# A helical minibinder against a SnoaL-like domain-containing protein

The site on this SnoaL-like domain-containing protein posed a problem of mixed chemistry. Leucines and phenylalanines offered surface to bury, but they lay among glutamates, arginines and backbone groups that needed water or a polar partner. An 80-residue minibinder had to accommodate both.

Target sequence: MAPVYRAVAPPGDSSQGIVGARRPPQSRGMNLNDLTDRYVAVWSEPDADRRRAAIRELWADDAVHVLQAPLELREAAAGLGFDQLVLEARGHAELESRVTRAYQEFVAPGTFVFQAAGAAERLREVVKFRWVMVPRDGGDPVGAGLEFLVLGPDGRIVSDYQFIEG

Starting binder: MSKPYRLVEAVLRILLEKIENGEDVKDDIGQYKIFLGSLEEQYPELADDFAEFSRIANEDDEEIQKDEFEEMLEKYEERR

The predicted pose of the binder on its target:
């Protein structure tokens, strides 16, 4: 029997109706919008101490962040015989460096901000959501990505796969 | 020339082609800088190349920036 899929009720609430019927997942451990909003906010956080603290709160101690290179660069690397050009950041120190580089390059100049886009989805321990990079002074998104977050037992991110969509 | 330097050369060619085609490359320059920084972590011999790319990426004058990327690319063509 396929489970009933429905918009999330308030925290701790189950779907209205028949006792013991299929209900939306109990919301005890996760509000997906809260997770994805906090995730995206880290990449736009101007205070370095708050960025560092948020990284330690969101990612597990030995978490890995895997960044996909732009398509044209992946193609160039493949043409030169690089078997697997994977841009990993492992552990909080390397994550801080990666987030700081992205913040300094895209956000600190006052040009762009990152935002969650559309609905997040969860399948067991994996959370999938899209994000966009938008101009601060208005206009259409100029960049986008797809994020897969694998959550550990304590709810922190243990693996983070970042796909760049253009 | 070794593979890492050939990849830097390729990155420059791709970027300059986008500029010649009239594309807005602000986002591309940022992404390419992050890519080259990560590449330099794996291939420390690229330290000077990454520093040069980064300096040119910070140039506000687009015509000067294009000219300097072209000059950087020429160094790789001379090594061939």
């Amino acid at each position: 029997m396929a489970p009933v899929y429905r918009a999330v009720a308030p925290p701790g609430d189950s779907s209205q109706g028949i006792v013991g019927a299929r209900r939306p997942p109990q919301s005890r451990g996760m509000n997906l919008n809260d997770l994805t909003d906090r995730y995206v906010a880290v990449w736009s956080e101007p205070d370095a101490d708050r960025r560092r603290a948020a990284i330690r709160e969101l990612w597990a101690d030995d978490a890995v962040h895997v960044l996909q290179a732009p398509l044209e660069l992946r193609e160039a690397a493949a043409g030169l015989g690089f078997d697997q050009l994977v841009l990993e950041a492992r552990g909080h120190a390397e994550l801080e460096s990666r987030v700081t580089r992205a913040y300094q390059e895209f956000v600190a100049p006052g040009t762009f901000v990152f935002q969650a886009a559309g609905a997040a989805e969860r399948l067991r321990e994996v959370v999938k959501f899209r994000w966009v990079m938008v101009p601060r002074d208005g206009g259409d998104p100029v960049g986008a990505g797809l994020e897969f977050l694998v959550l550990g037992p304590d709810g922190r991110i243990v693996s983070d796969y970042q796909f760049i969509e253009g | 020339m070794s593979k890492p330097y050939r990849l830097v050369e390729a990155v420059l060619r791709i970027l300059l082609e986008k500029i010649e085609n009239g594309e807005d490359v602000k986002d591309d320059i940022g992404q390419y800088k992050i890519f080259l920084g990560s590449l330099e972590e794996q291939y420390p011999e690229l330290a000077d190349d990454f520093a040069e790319f980064s300096r040119i990426a910070n140039e506000d004058d687009e015509e000067i920036q294009k000219d300097e990327f072209e000059e950087m690319l020429e160094k790789y063509e001379e090594r061939r």

All structures and binding outcomes were computational estimates, and none was measured. Each design applied one or more swaps to the template, the best sequence up to that point. Binder residues discussed here lie at position 43 or below, and target residues at 67 or above.

Initially, binder helix 1 laid L7 against target A76, A77, L80 and F82. Helix 2 set F35 among A69, L73, L85 and L87, and formed salt bridges from K33 to E105 and from E41 to R101.

## The two helices and their nonpolar partners

The first design carried D27Y, and in simulations of the complex it was predicted to bind more favorably than the starting binder. The aspartate, on helix 2, had only grazed target F106, M133 and V142, whereas the tyrosine packed against these and against F112 and G143. Replacing a charge with a ring probably suited this greasy patch. Although the E41 salt bridge disappeared, the design became the template.

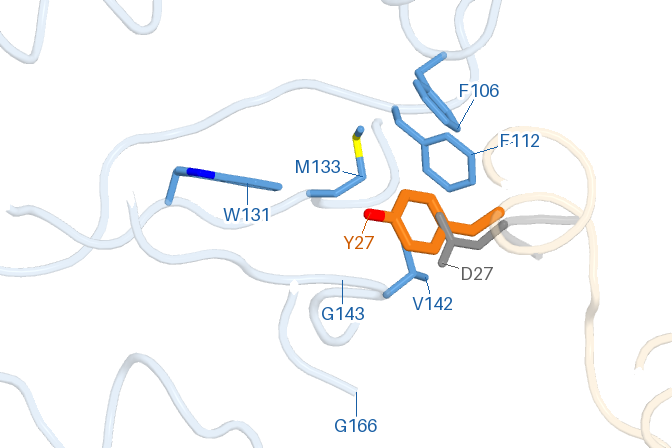
D27Y beside target F106, F112, M133, V142 and G143, with the old side chain gray, the new one orange and target residues blue. Only one of the repeated predictions is pictured each time, with dashes for its possible hydrogen bonds; the text goes by what most predictions agree on, which may be fewer bonds.

Assessed for binding, the R6F and L7Q design was predicted to be far weaker than the template. F6 added F82 to the arginine's contact with L80, but Q7 gave up the leucine's bed of L73, A76, A77, L80 and F82 for L85 alone. The binder shifted, and K3 lost its hydrogen bond to the G81 backbone. An amide in a nonpolar seat was the likelier cause, though the swaps were not separated.

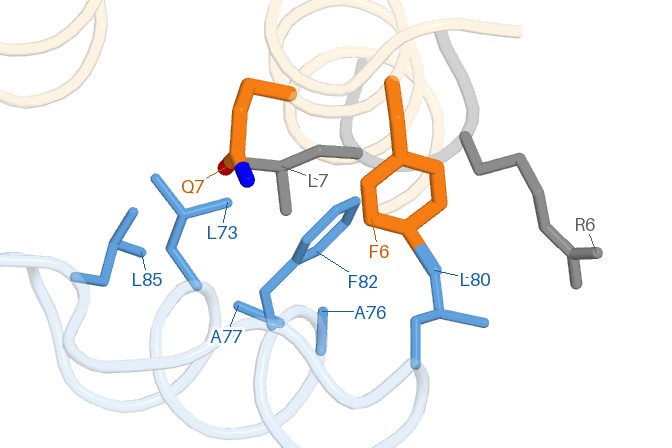
R6F and L7Q near target L73, A76, A77, L80, F82 and L85.

With P4A and R6E, the modelled binder held the target about as tightly as the template, which was retained. Alanine skimmed F82 as proline had, and glutamate lay against L80 as arginine had. The sign of the charge at position 6 apparently mattered little.

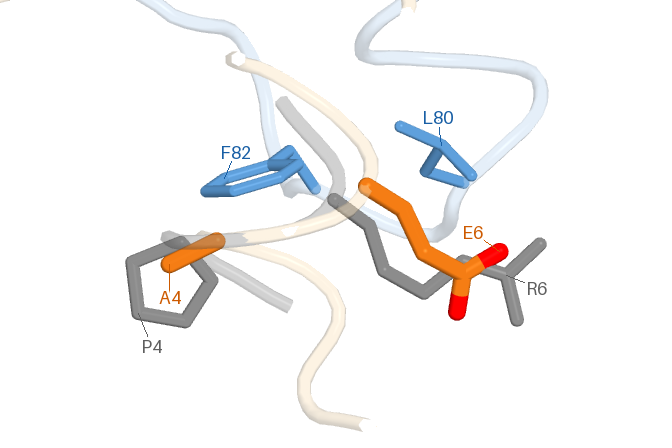
P4A and R6E beside target L80 and F82.

The net result of P4Y, Y27T and I34T was essentially unaffected predicted binding, so none was adopted. T27 largely withdrew from the F106 patch, Y4 settled against F82, and T34 kept the isoleucine's contacts with R101, E105 and F106. The new ring may have offset the lost one, or part of the benefit of D27Y may have come from simply removing the aspartate.

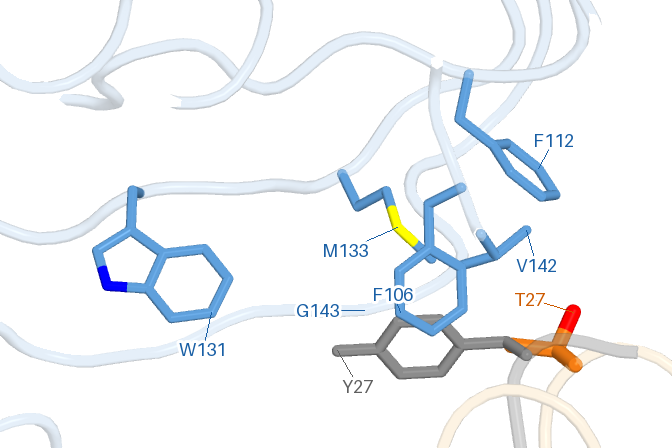
Y27T near target F106, F112, M133, V142 and G143.

## Helix 2 at the P70 pocket and the F106 patch

Predicted affinity went down with F35L. The phenylalanine had occupied a pocket lined by target L67 through P70, L73 and L85 through L87. Leucine reached only L67, A69, P70 and L87, so it appeared to fit less well despite being nonpolar. The template kept F35.

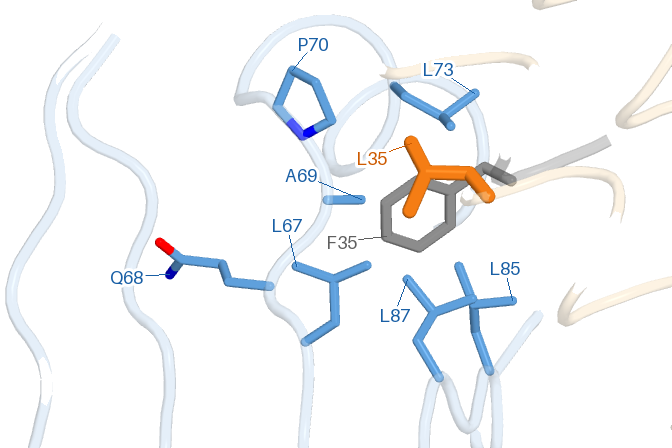
F35L among target L67, Q68, A69, P70, L73, L85 and L87.

In simulation, the design combining Y27F, I34L and E41Y was predicted to bind about as favorably as the template and did not replace it. F27 retained F106, M133 and G143 while trading F112 and V142 for W131 and I164, suggesting that the tyrosine hydroxyl was dispensable. L34 packed only against R101, and Y41 found no lasting partner.

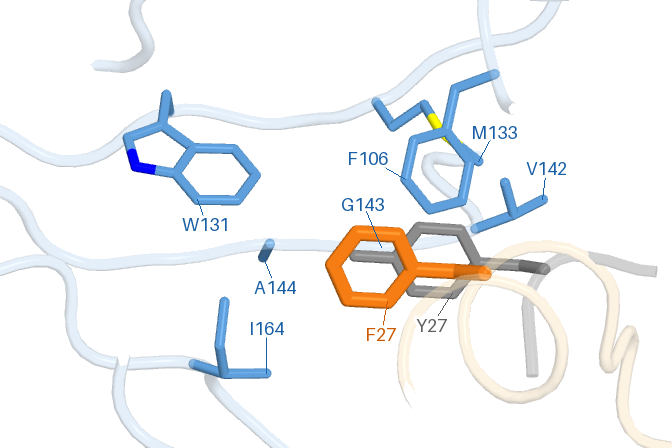
Y27F near target F106, W131, M133, G143 and I164.

When K3W, K26L and F35L were assessed together, computed binding was far weaker than the template's. W3 stayed on F82 but lacked the lysine's hydrogen bond to G81, while L26 still lay against F112. L35 touched only A69, L73 and L87, and binder L7 lost part of its seat. Since F35L alone had cost less, the other swaps probably added to the penalty.

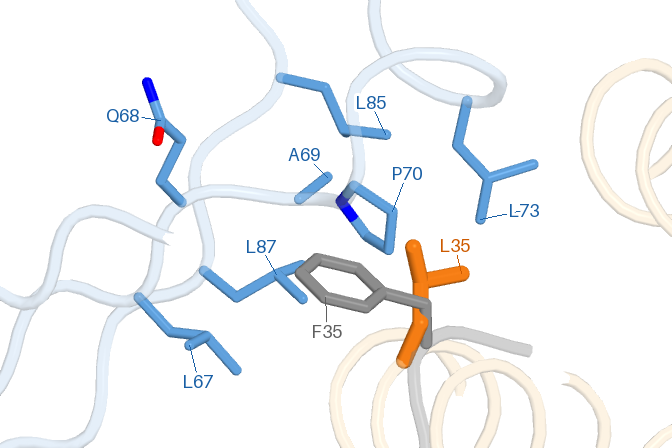
F35L with target L67, A69, P70, L73, L85 and L87.

The F35I design was predicted to bind about as tightly as the template, which stayed in place. Isoleucine contacted A69, P70, L73 and L87, again less of the pocket than phenylalanine had. Unlike leucine in the single swap, it kept L73, but the contacts did not clearly explain why these isomers fared differently.

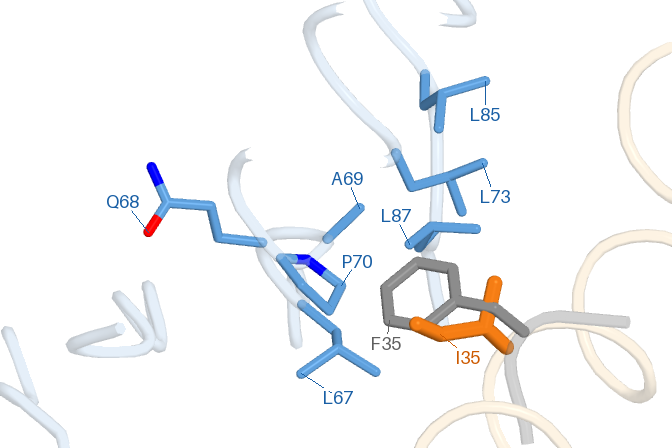
F35I among target L67, A69, P70, L73, L85 and L87.

## The L80–F82 surface and neighboring sites

For K3R, L7Q and S38D, the overall prediction was much poorer binding. R3 kept F82 but lost the hydrogen bond to G81, and Q7 retained only A77. D38, on helix 2, stayed against L87 and gained salt bridges to R98 and R101. These evidently did not compensate, and the polar residue at position 7 was again a suspect.

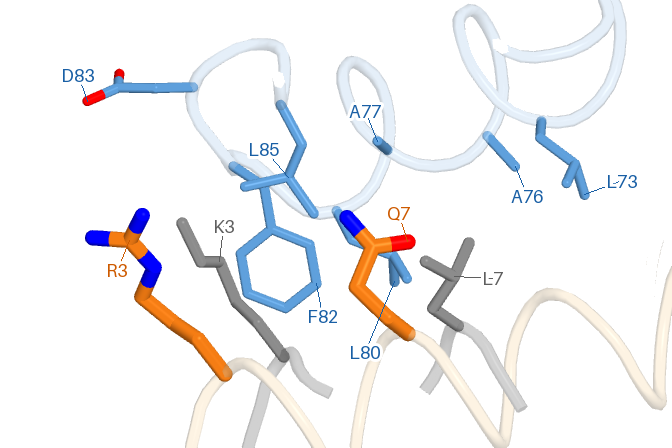
K3R and L7Q near target L73, A76, A77, L80 and F82.

Computed affinity fell with L7S and I14V. Serine exchanged the leucine's nonpolar packing for a hydrogen bond to Q84, and the binder moved, breaking the link from K3 to G81. V14 kept the isoleucine's contact with E72 and added L73, making the loss of L7 the more plausible cause.

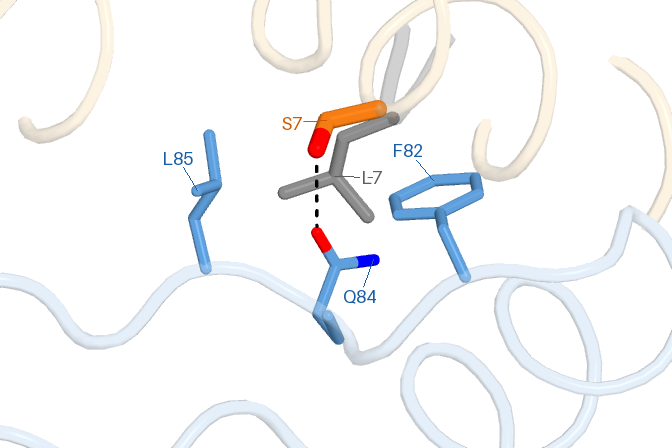
L7S near target F82, Q84 and L85, with the old binder laid onto the new pose.

In the simulated complex, the K33R and F35H design was predicted to bind more favorably than the template. R33 preserved the lysine's salt bridge to E105. H35 gave up L85 through L87 but still packed against L67, A69, P70 and L73, and it formed a hydrogen bond to the Q68 backbone. A compact ring that also satisfied a backbone group may have suited the pocket, although neither swap was tested alone. Both entered the template.

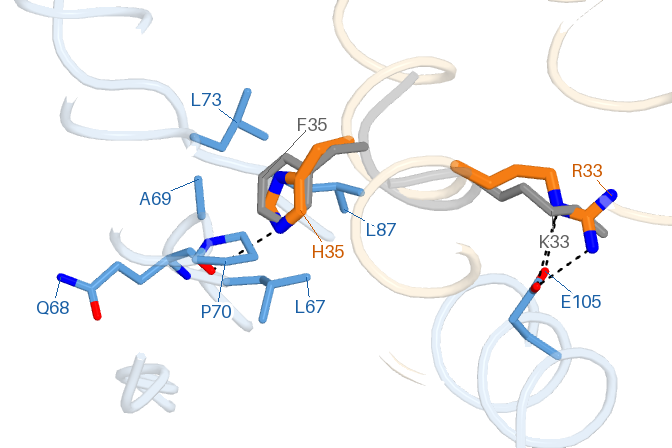
K33R and F35H with target L67, Q68, A69, P70, L73 and E105.

On assessment, the L7N and Y27R design was expected to bind far less strongly than the new template. N7 touched only L85, R27 kept only V142, and the binder shifted. Both swaps put polar groups on nonpolar surfaces, so either could have been responsible.

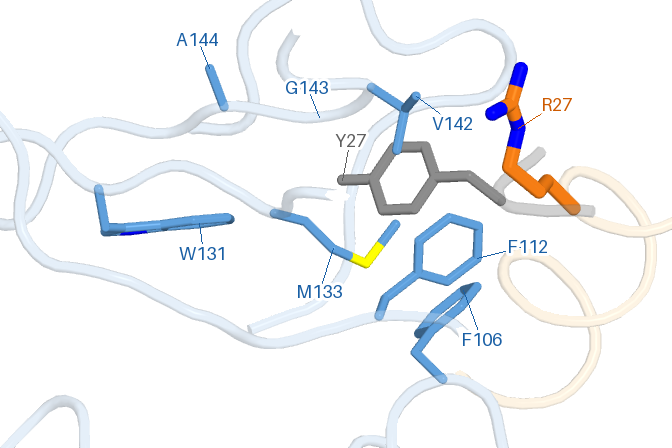
Y27R near target F106, F112, M133, V142 and G143.

## The flanks and the face of helix 2

The design bearing P4A and E41Q was modelled to bind about as tightly as the template and was set aside. Position 4 still only brushed F82, and neither side chain at position 41 held a steady contact. Both positions seemed peripheral.

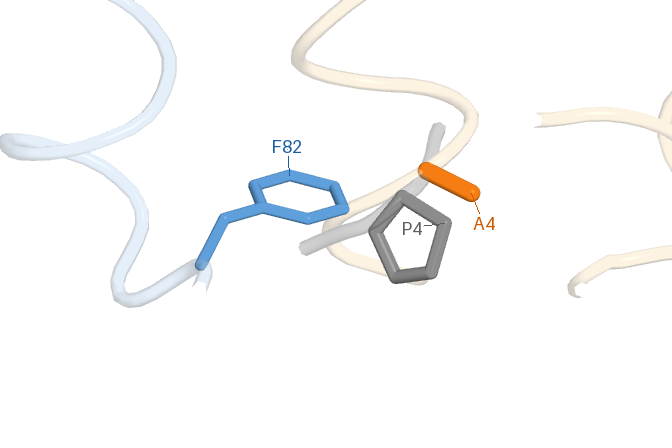
P4A beside target F82.

On balance, Y32F and I34L left predicted binding about the same, and the template stood. F32 packed against P70 and L73 just as tyrosine had, so the hydroxyl seemed to add little here. L34 kept F106 and exchanged E105 for R101.

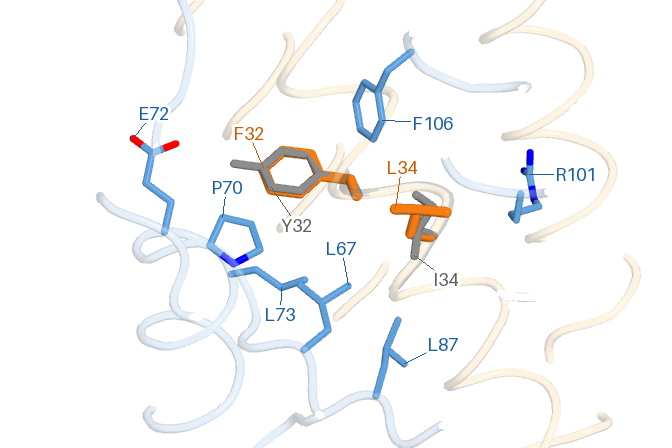
Y32F and I34L near target P70, L73, R101 and F106.

Expected affinity dropped sharply with A10F, Y27L and H35Y. F10, on helix 1, pressed against A76, which alanine had hardly reached, and L27 lost M133 and G143. Y35 kept the histidine's contacts, including the Q68 hydrogen bond, and added L87, but binder Y32 lost P70 and L73. The larger side chains at 10 and 35 may have crowded the interface, though no single swap could be blamed.

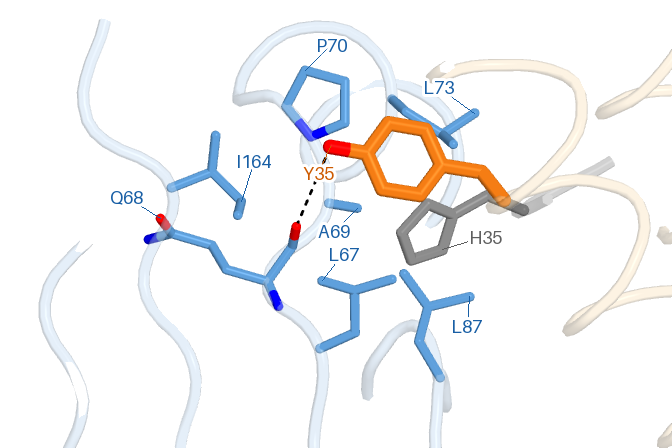
H35Y among target L67, Q68, A69, P70, L73 and L87.

Simulations predicted that the Q31S, I34L and E41Q design would bind more favorably than the template. S31 eased away from P70 and F106, where glutamine had packed, L34 lay against R101 and F106, and Q41 remained without a steady partner. I34L and E41Q had each appeared in neutral designs, which pointed tentatively to Q31S or to the combination. The contacts gave no clear reason, particularly as the salt bridge from K18 to E72 was lost. All three swaps were carried forward.

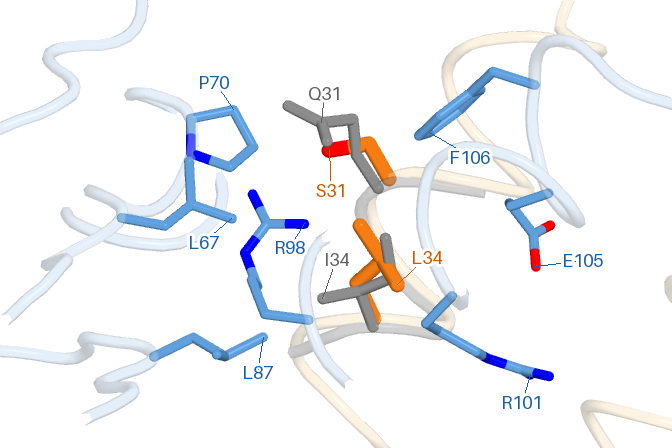
Q31S and I34L near target P70, R101, E105 and F106.

Evaluated against that template, the K18E, K26D and G30H design was predicted to bind less strongly. H30 packed against E105 and F106, which glycine had only skirted, and formed a hydrogen bond to E105. However, E18 brought a negative charge close to E72, D26 largely lost the lysine's packing on F112, and the hydrogen bond from Y32 to E72 disappeared. These changes plausibly outweighed the new contacts.

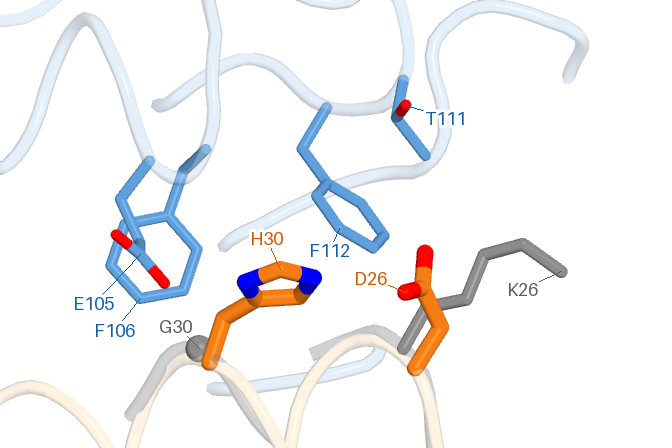
K26D and G30H near target E105, F106, T111 and F112.

## The interface as a whole

The best design carried D27Y, Q31S, K33R, I34L, F35H and E41Q. It was predicted to bind far better than the starting binder, and its interface was modelled with confidence.

Best binder: MSKPYRLVEAVLRILLEKIENGEDVKYDIGSYRLHLGSLEQQYPELADDFAEFSRIANEDDEEIQKDEFEEMLEKYEERR

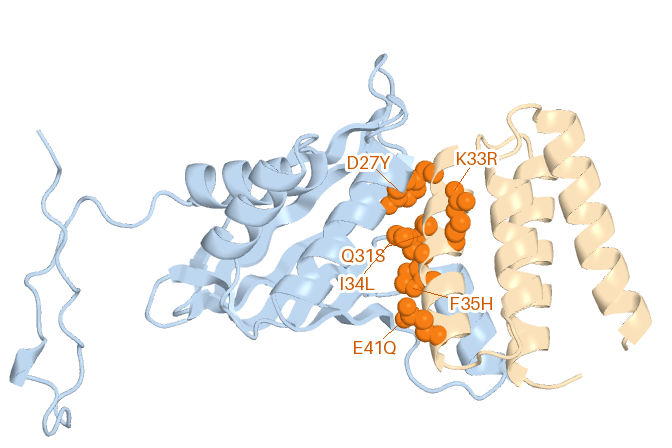
The final complex, with the target pale blue, the binder pale orange and side chains that differ from the start as orange spheres.

On helix 1, the predictions favored leucine at position 7 against target A76, A77, L80 and F82, with K3 bonding to the G81 backbone. On helix 2, they favored an aromatic ring at 27 over the F106, F112, M133 and V142 patch, although threonine was tolerated in one combination. The best designs paired histidine at 35, beside L67, A69 and L73, with arginine at 33 opposite E105. A ring at 32 covered P70 and L73, and serine at 31 accompanied leucine at 34. Positions 4, 6 and 41 appeared permissive.

The predictions argued against polar residues at 7 and leucine at 35. With less certainty, because the swaps came in groups, they also disfavored a charge at 27, replacing K3, acidic residues at 18 and 26, and added bulk at 10 or 35. New salt bridges and hydrogen bonds did not rescue designs that had lost nonpolar packing at position 7.